User: The target is a PadR family transcriptional regulator from an unclassified Vulcanisaeta, possibly just one domain of it, and the binder is a nanobody.

Target sequence: MSQKALNRLMAKLTKENLWIYVVKLLMERPMYGYEIAREVRERFNINITNVGVYVVLYKMERDGLVETFMSDGSKMYRLSRKPWSFG

Starting nanobody: QVQLVESGGGLVQAGGSLRLSCAASRRFFNFLGHAWFRQAPGKEREFVAKIGVIGGSTTYGDSVKGRFTISRDNAEYLVYLQMDSLKPEDTAVYYCAADDKDPDSYRPEDYDYWGQGTQVTVSS

Predicted starting complex, target first:
Amino acid sequence: MSQKALNRLMAKLTKENLWIYVVKLLMERPMYGYEIAREVRERFNINITNVGVYVVLYKMERDGLVETFMSDGSKMYRLSRKPWSFG
Amino acid sequence: QVQLVESGGGLVQAGGSLRLSCAASRRFFNFLGHAWFRQAPGKEREFVAKIGVIGGSTTYGDSVKGRFTISRDNAEYLVYLQMDSLKPEDTAVYYCAADDKDPDSYRPEDYDYWGQGTQVTVSS
Repeated sequence: MSQKALNRLMAKLTKENLWIYVVKLLMERPMYGYEIAREVRERFNINITNVGVYVVLYKMERDGLVETFMSDGSKMYRLSRKPWSFG
Repeated sequence: QVQLVESGGGLVQAGGSLRLSCAASRRFFNFLGHAWFRQAPGKEREFVAKIGVIGGSTTYGDSVKGRFTISRDNAEYLVYLQMDSLKPEDTAVYYCAADDKDPDSYRPEDYDYWGQGTQVTVSS
């Protein structure tokens, strides 16, 4: 396997599993989106932009894994209190 | 796509005021920090002001502190630069910029998204 192909595989695996790391963070406390992006980079050493984290959070909210609420004039994220569903 | 569009530039007399606006992308507005930079002819791009997302914290360049105010309108997805007590030295093209990471730098190289710029000319 070429180094280029290995690099692409590693990036894909990291992006596909980013939601797991977001869940781990939000199990500790609710967070702002910008804060989640910083924590993901610093604690898990994942190289992702804030826009990239927004896309993950958007999908997680649409899928019912997270919900949002307003705090101090900005949107915060927390794990959904509803039972999780995939269907 | 992150898009930034500046407006409000023009000609103003020294001592006057001008308000610049930056129309920011709706979807990403709350995920990006925003800043203003300026570039005078023959000079490098200079940091003017920065506003964070959380808490709306602000930071100013030394040459504009006390005269310029950066603010956000979260309902309209706008970032403003209120420029008071303008001087001929403030003449420049003003750029709106946004960071897609969390840089603590005042360097233009650390900002990922830029507008086209708006001209401000301060006459004596």

What is the site like?

Reply: It spans helical stretches around target Tyr34 and Asn50 to Leu57, with neighboring loops and strands. Numbering runs sequentially along each chain, without an antibody scheme. All structures and binding changes here are computational predictions, not observations.

User: What does the first round, p.Ile54Leu+p.Asp100Arg, do?

Reply: In CDR2, binder Ile54 rests on target Tyr32 and Tyr34. In CDR3, Asp100 lies against target Thr49 and Val51 and hydrogen-bonds to the backbone of Asn50 and Val51. The pair is disfavored by the calculation, and no reliable pose emerges. Arginine probably cannot replace a short hydrogen-bond acceptor, though the leucine may also contribute.

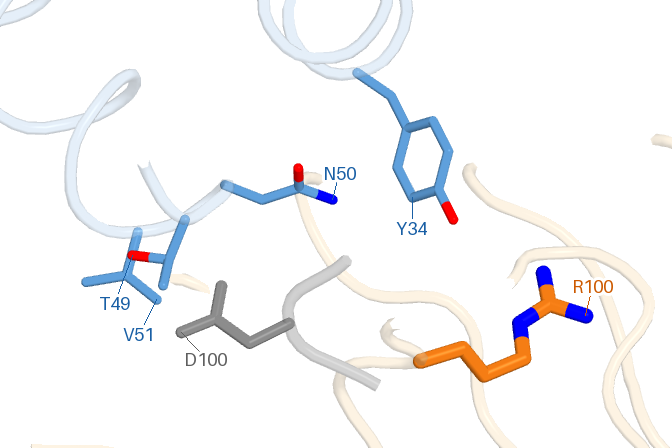
Binder p.Asp100Arg overlaid on the earlier pose near target Thr49, Asn50 and Val51, with the old side chain gray, the new one orange and target residues blue. Only one of the repeated predictions is pictured each time, with dashes for its possible hydrogen bonds; the text follows the consensus of the predictions, so the two can differ.

User: What about p.Lys101Arg?

Reply: Binder Lys101 only grazes target Arg41, Asn47 and Thr49. The edit is predicted to be harmless, with no real gain, so the starting design stays. Arginine hydrogen-bonds to Asn47 and leans on Thr49, but these contacts apparently add little here.

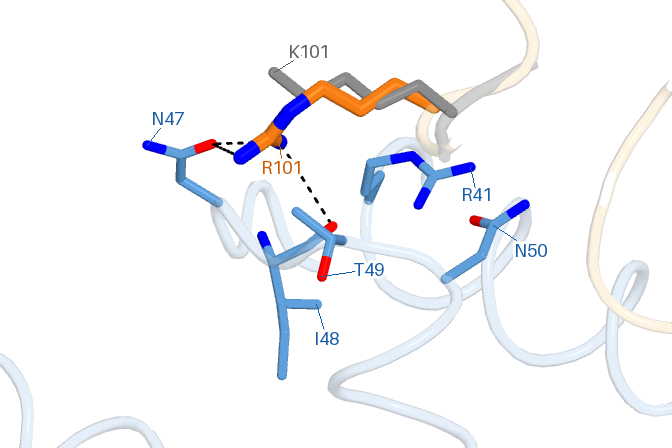
Binder p.Lys101Arg beside target Arg41, Asn47 and Thr49.

User: And p.Leu32Val, in CDR1?

Reply: Binder Leu32 just brushes target Val51. Predicted binding is weaker, and the nanobody has no dependable placement. So light a contact hardly explains that; leucine may instead support the loop's shape.

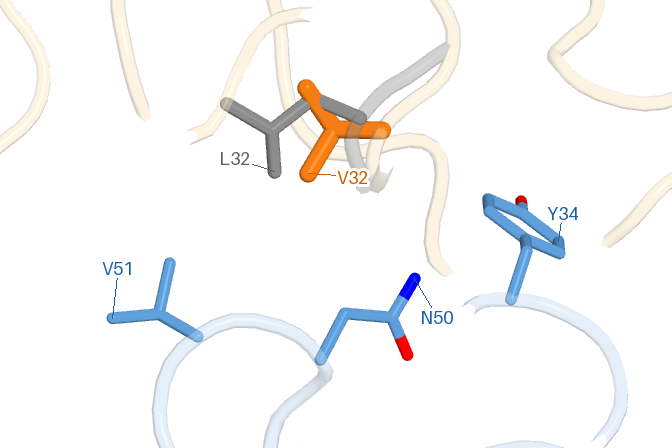
Binder p.Leu32Val overlaid on the earlier pose near target Asn50 and Val51.

User: How does p.Phe31Leu+p.Asp100Glu fare?

Reply: Binder Phe31 nestles among target Gly33, Asn50, Tyr54, Leu57 and Tyr77, with a backbone hydrogen bond to Asn50, while Asp100 holds the backbone of Asn50 and Val51. The combination is predicted to be harmful, leaving the pose uncertain. Leucine offers less surface than the ring and glutamate carries the charge farther out, so either could spoil a close fit.

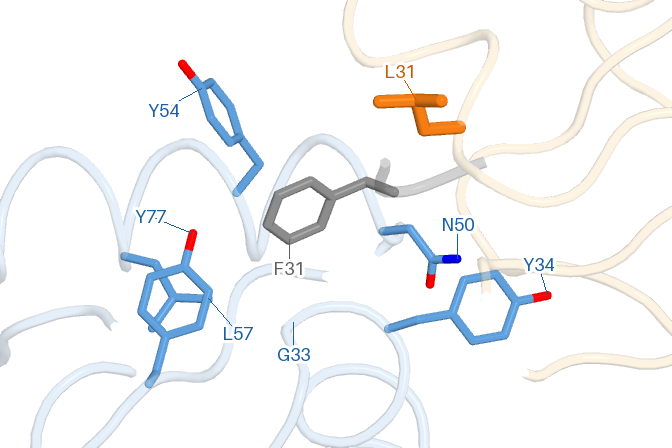
Binder p.Phe31Leu overlaid on the earlier pose among target Gly33, Asn50, Tyr54, Leu57 and Tyr77.

User: What happens with p.Asn30Asp+p.Asp102Gln?

Reply: Binder Asn30 has no lasting target contact, and Asp102 both touches and hydrogen-bonds to target Tyr34. The calculation favors the pair, which becomes the best design so far. Gln102 stays against Tyr34 and now bonds to its backbone, Asp30 skims target Tyr34, Ser74 and Lys75, and binder Lys101 gains a hydrogen bond to target Asn47. Glutamine's reach or an acid near Lys75 could be responsible.

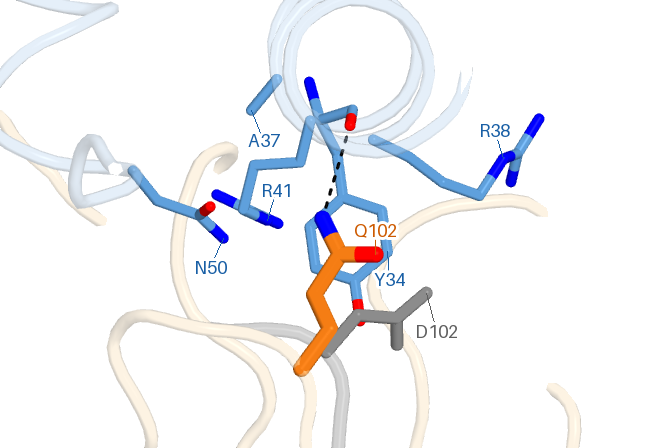
Binder p.Asp102Gln near target Tyr34, Arg38 and Asn50.

User: From there, what does p.Phe28Val do?

Reply: Binder Phe28, in CDR1, covers target Val51 and Tyr54. With valine, predicted binding is weaker, so phenylalanine stays. Val28 reaches only Tyr54. Binder Ile54 picks up target Ser74, but Lys101 loses its bond to target Asn47 and Gln102 its packing on Tyr34, suggesting that the nanobody shifts in this background.

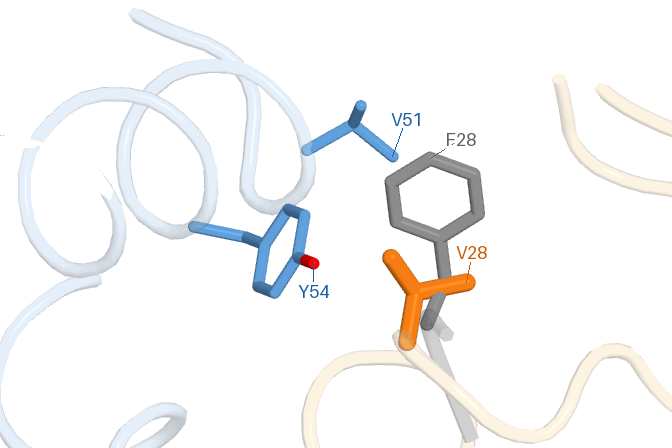
Binder p.Phe28Val beside target Val51 and Tyr54.

User: And p.Asp30Asn+p.Tyr113Leu?

Reply: Both binder residues make only glancing contacts, Asp30 with target Tyr34, Ser74 and Lys75, and Tyr113 with target Val51. The pair is strongly disfavored by the calculation and yields no trustworthy pose. The starting design held a pose with Asn30, so Tyr113 may help support CDR3, but its role is not isolated.

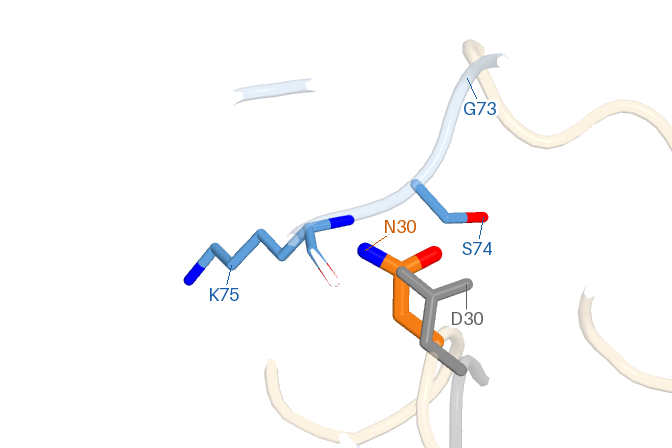
Binder p.Asp30Asn near target Gly73, Ser74 and Lys75.

User: How does p.Lys101Arg do alongside Asp30 and Gln102?

Reply: Binder Lys101 here hydrogen-bonds to target Asn47 and rests on Thr49. Predicted binding is stronger, and Arg101 joins the best design so far. It keeps the Thr49 contact without the Asn47 bond, so the contacts do not explain the gain. Since the same edit was neutral earlier, its value seems to depend on the surrounding residues.

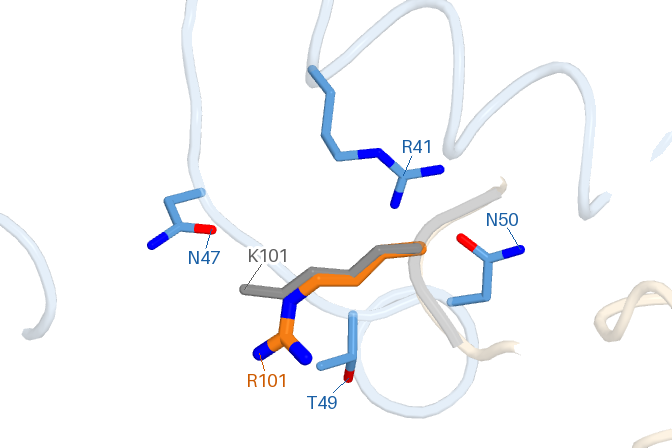
Binder p.Lys101Arg near target Asn47, Thr49 and Asn50.

User: What about p.Phe28Val+p.Val53Pro?

Reply: Binder Phe28 sits on target Val51 and Tyr54, and binder Val53, in CDR2, on target Tyr34. Together the edits are predicted to be helpful, and both are carried forward. Val28 and Pro53 keep those partners, binder Ile54 adds target Ser74, and Arg101 leaves target Thr49. Proline may stiffen CDR2 in a way that suits the smaller Val28. Valine alone was disfavored before, but Arg101 was absent then, so proline cannot take sole credit.

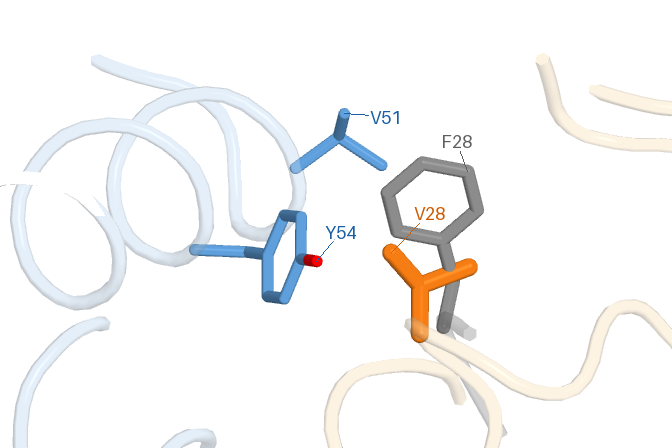
Binder p.Phe28Val against target Val51 and Tyr54.

User: What does p.Gln102Ile do?

Reply: Binder Gln102 hydrogen-bonds to the backbone of target Tyr34 and presses against Tyr34 and Asn50. The calculation disfavors the edit. Ile102 finds no stable contact, although binder Asp30 now bonds to the backbone of target Lys75, and binder Asn74 to target Ser74. The position probably needs a polar tip, which both aspartate and glutamine supply.

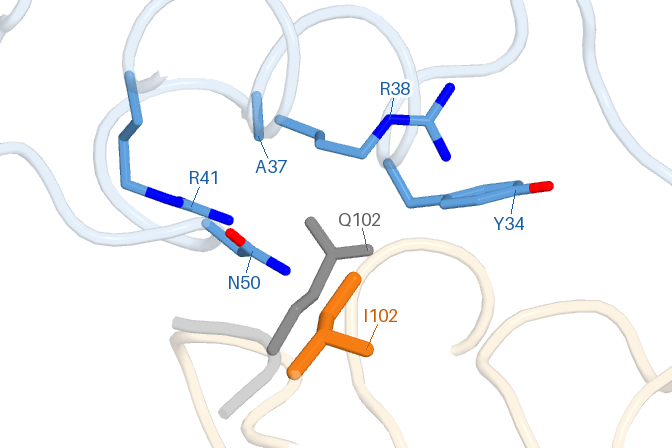
Binder p.Gln102Ile near target Tyr34, Ala37 and Asn50.

User: And p.Phe31Glu+p.Pro53Arg?

Reply: Binder Phe31 lies among target Gly33, Asn50, Val53, Tyr54, Leu57 and Tyr77, while binder Pro53 meets target Tyr34. Predicted binding is much weaker, with no convincing pose. A charge in the largely nonpolar space around Phe31 is probably costly, and arginine may also be too large beside Tyr34.

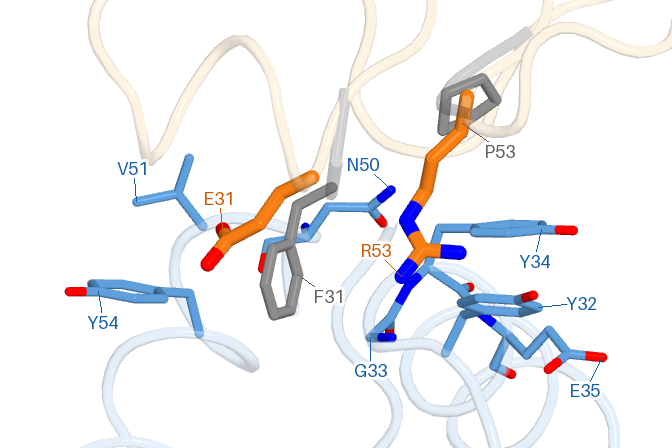
Binder p.Phe31Glu+p.Pro53Arg overlaid on the earlier pose near target Gly33, Tyr34, Asn50 and Tyr54.

User: How about p.Asp100Asn+p.Arg101Gly?

Reply: Binder Asp100 touches target Thr49 and Val51 and bonds to the backbone of Asn50 and Val51. In the best design so far, Arg101 hydrogen-bonds to target Asn47 and makes a backbone hydrogen bond with Arg41. The pair is predicted to be harmful. Asn100 preserves aspartate's contacts, but Gly101 only brushes target Arg41 and Asn50. Binder Gln102 loses its bond and packing with target Tyr34, while Asp30 gains a bond to the target Lys75 backbone. Glycine may loosen CDR3, though losing aspartate's charge could matter too.

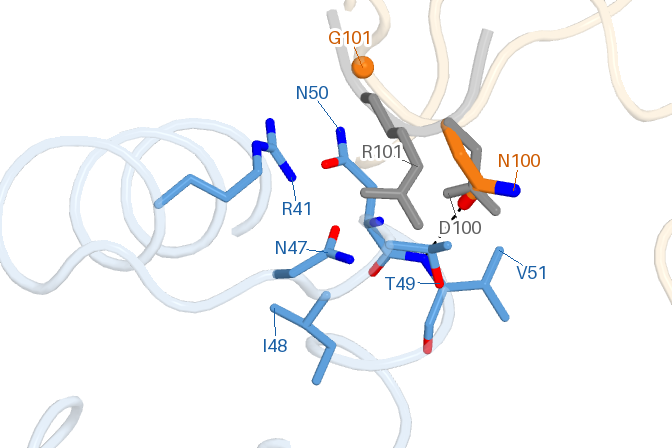
Binder p.Asp100Asn+p.Arg101Gly near target Arg41, Asn47, Thr49, Asn50 and Val51.

User: What does p.Val28Pro do?

Reply: Binder Val28 contacts target Val51 and Tyr54. Proline is strongly disfavored by the calculation. It touches the same two residues, and binder Asn74 even gains a hydrogen bond to target Ser74, so the contacts do not account for the drop. Proline's restricted backbone may strain CDR1.

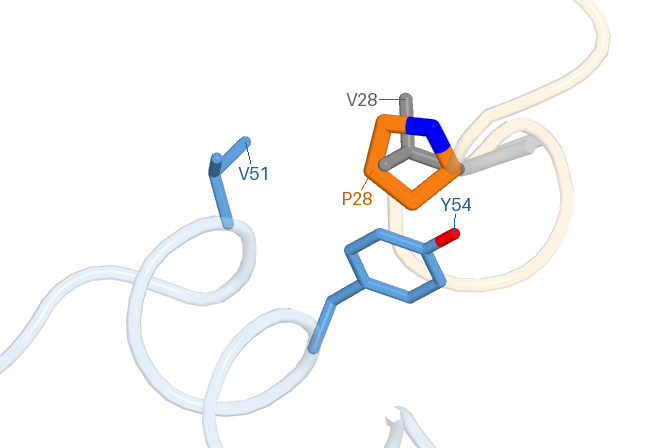
Binder p.Val28Pro next to target Val51 and Tyr54.

User: And p.Val28Leu+p.Pro53Val?

Reply: Binder Val28 rests on target Val51 and Tyr54, and Pro53 on target Tyr34. Predicted binding is far weaker. The replacements keep those partners, but binder Phe31 loses touch with target Val53. That suggests positions 28 and 53 influence how Phe31 is seated, without showing which edit matters more.

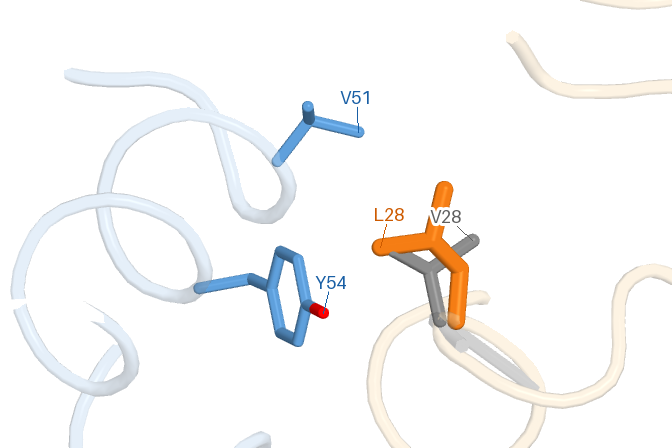
Binder p.Val28Leu next to target Val51 and Tyr54.

User: What about p.Asp30Phe+p.Phe31Asn?

Reply: Binder Asp30 lightly touches target Tyr34, Ser74 and Lys75, and Phe31 fills the space bordered by target Gly33, Tyr54, Leu57 and Tyr77. The change is predicted to be very harmful, and no reliable pose is found. Asparagine probably cannot fill that space, and a ring placed one position earlier apparently does not compensate.

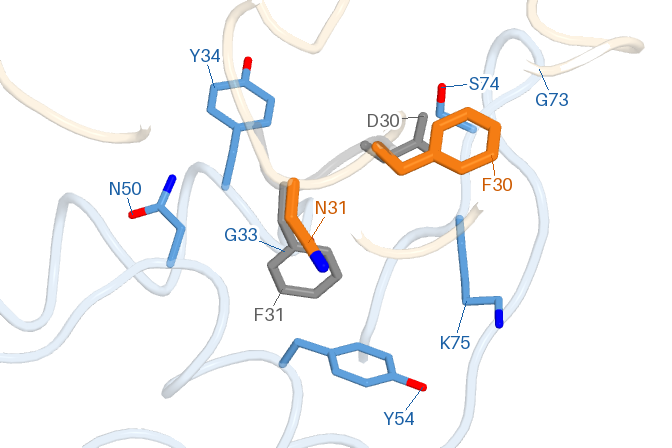
Binder p.Asp30Phe+p.Phe31Asn overlaid on the earlier pose near target Tyr34, Tyr54, Ser74 and Lys75.

User: How does p.Pro53Ala+p.Arg101Lys fare?

Reply: Binder Pro53 touches target Tyr34, and Arg101 bonds with target Arg41 and Asn47. The calculation heavily disfavors the pair. Ala53 still meets Tyr34, but Lys101 has no persistent contact, and binder Gln102 loses its bond and packing with Tyr34. Arginine may steady CDR3 in this background, though a more flexible CDR2 could also be responsible.

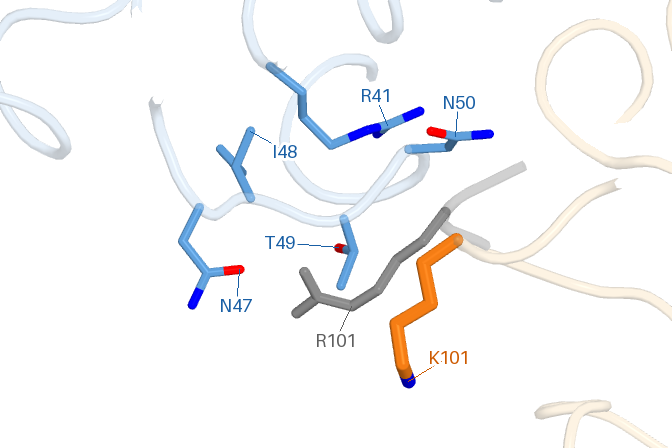
Binder p.Arg101Lys near target Arg41, Asn47 and Thr49.

User: And p.Pro53Trp?

Reply: Binder Pro53 lies against target Tyr34. With tryptophan, predicted binding is much weaker and the placement becomes uncertain. Valine, proline and alanine all fit against this tyrosine, so the large indole probably lacks room.

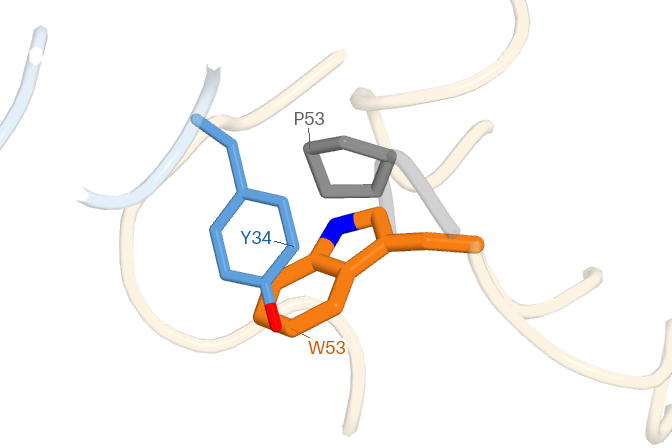
Binder p.Pro53Trp beside target Tyr34.

User: Which design comes out best overall?

Reply: The one from round nine, carrying p.Phe28Val+p.Asn30Asp+p.Val53Pro+p.Lys101Arg+p.Asp102Gln. Its predicted binding is much stronger than the starting design's, and its interface is modelled with confidence.

Its sequence: QVQLVESGGGLVQAGGSLRLSCAASRRVFDFLGHAWFRQAPGKEREFVAKIGPIGGSTTYGDSVKGRFTISRDNAEYLVYLQMDSLKPEDTAVYYCAADDRQPDSYRPEDYDYWGQGTQVTVSS

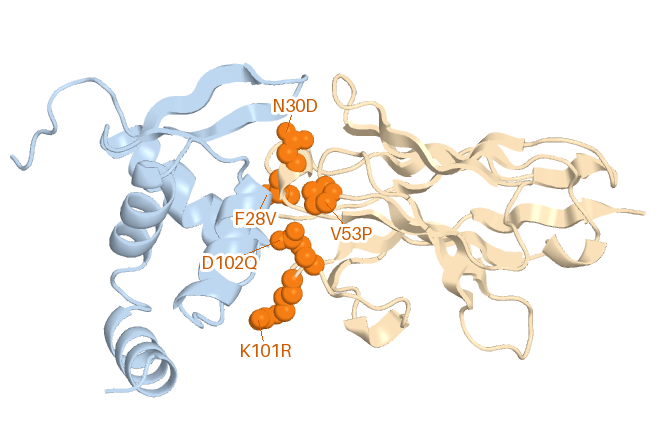
The whole final complex, with the target pale blue, the binder pale orange and side chains that differ from the start as orange spheres.

User: So what does this target want from a binder?

Reply: The predictions favor an aromatic ring at binder position 31, seated among target Gly33, Asn50, Val53, Tyr54, Leu57 and Tyr77. Beside it, binder Arg27 covers target Tyr54 and Val28 covers Val51 and Tyr54, although valine is favored only in company with Pro53 and Arg101. Against target Tyr34 they favor compact, nonpolar Pro53 and Ile54, with acidic Asp30 at the edge near target Lys75.

In CDR3, they favor a short hydrogen-bond acceptor, Asp100, facing the backbone of target Asn50 and Val51, then Arg101 near target Arg41 and Asn47, and polar Gln102 reaching the Tyr34 backbone.

The single edits argue against proline at binder position 28, valine at 32, tryptophan at 53 and isoleucine at 102. Replacing Phe31 or Tyr113, or lengthening Asp100, is also disfavored, though only seen in combinations. Because an edit's predicted value can shift with the rest of the binder, these residues are best treated as a set.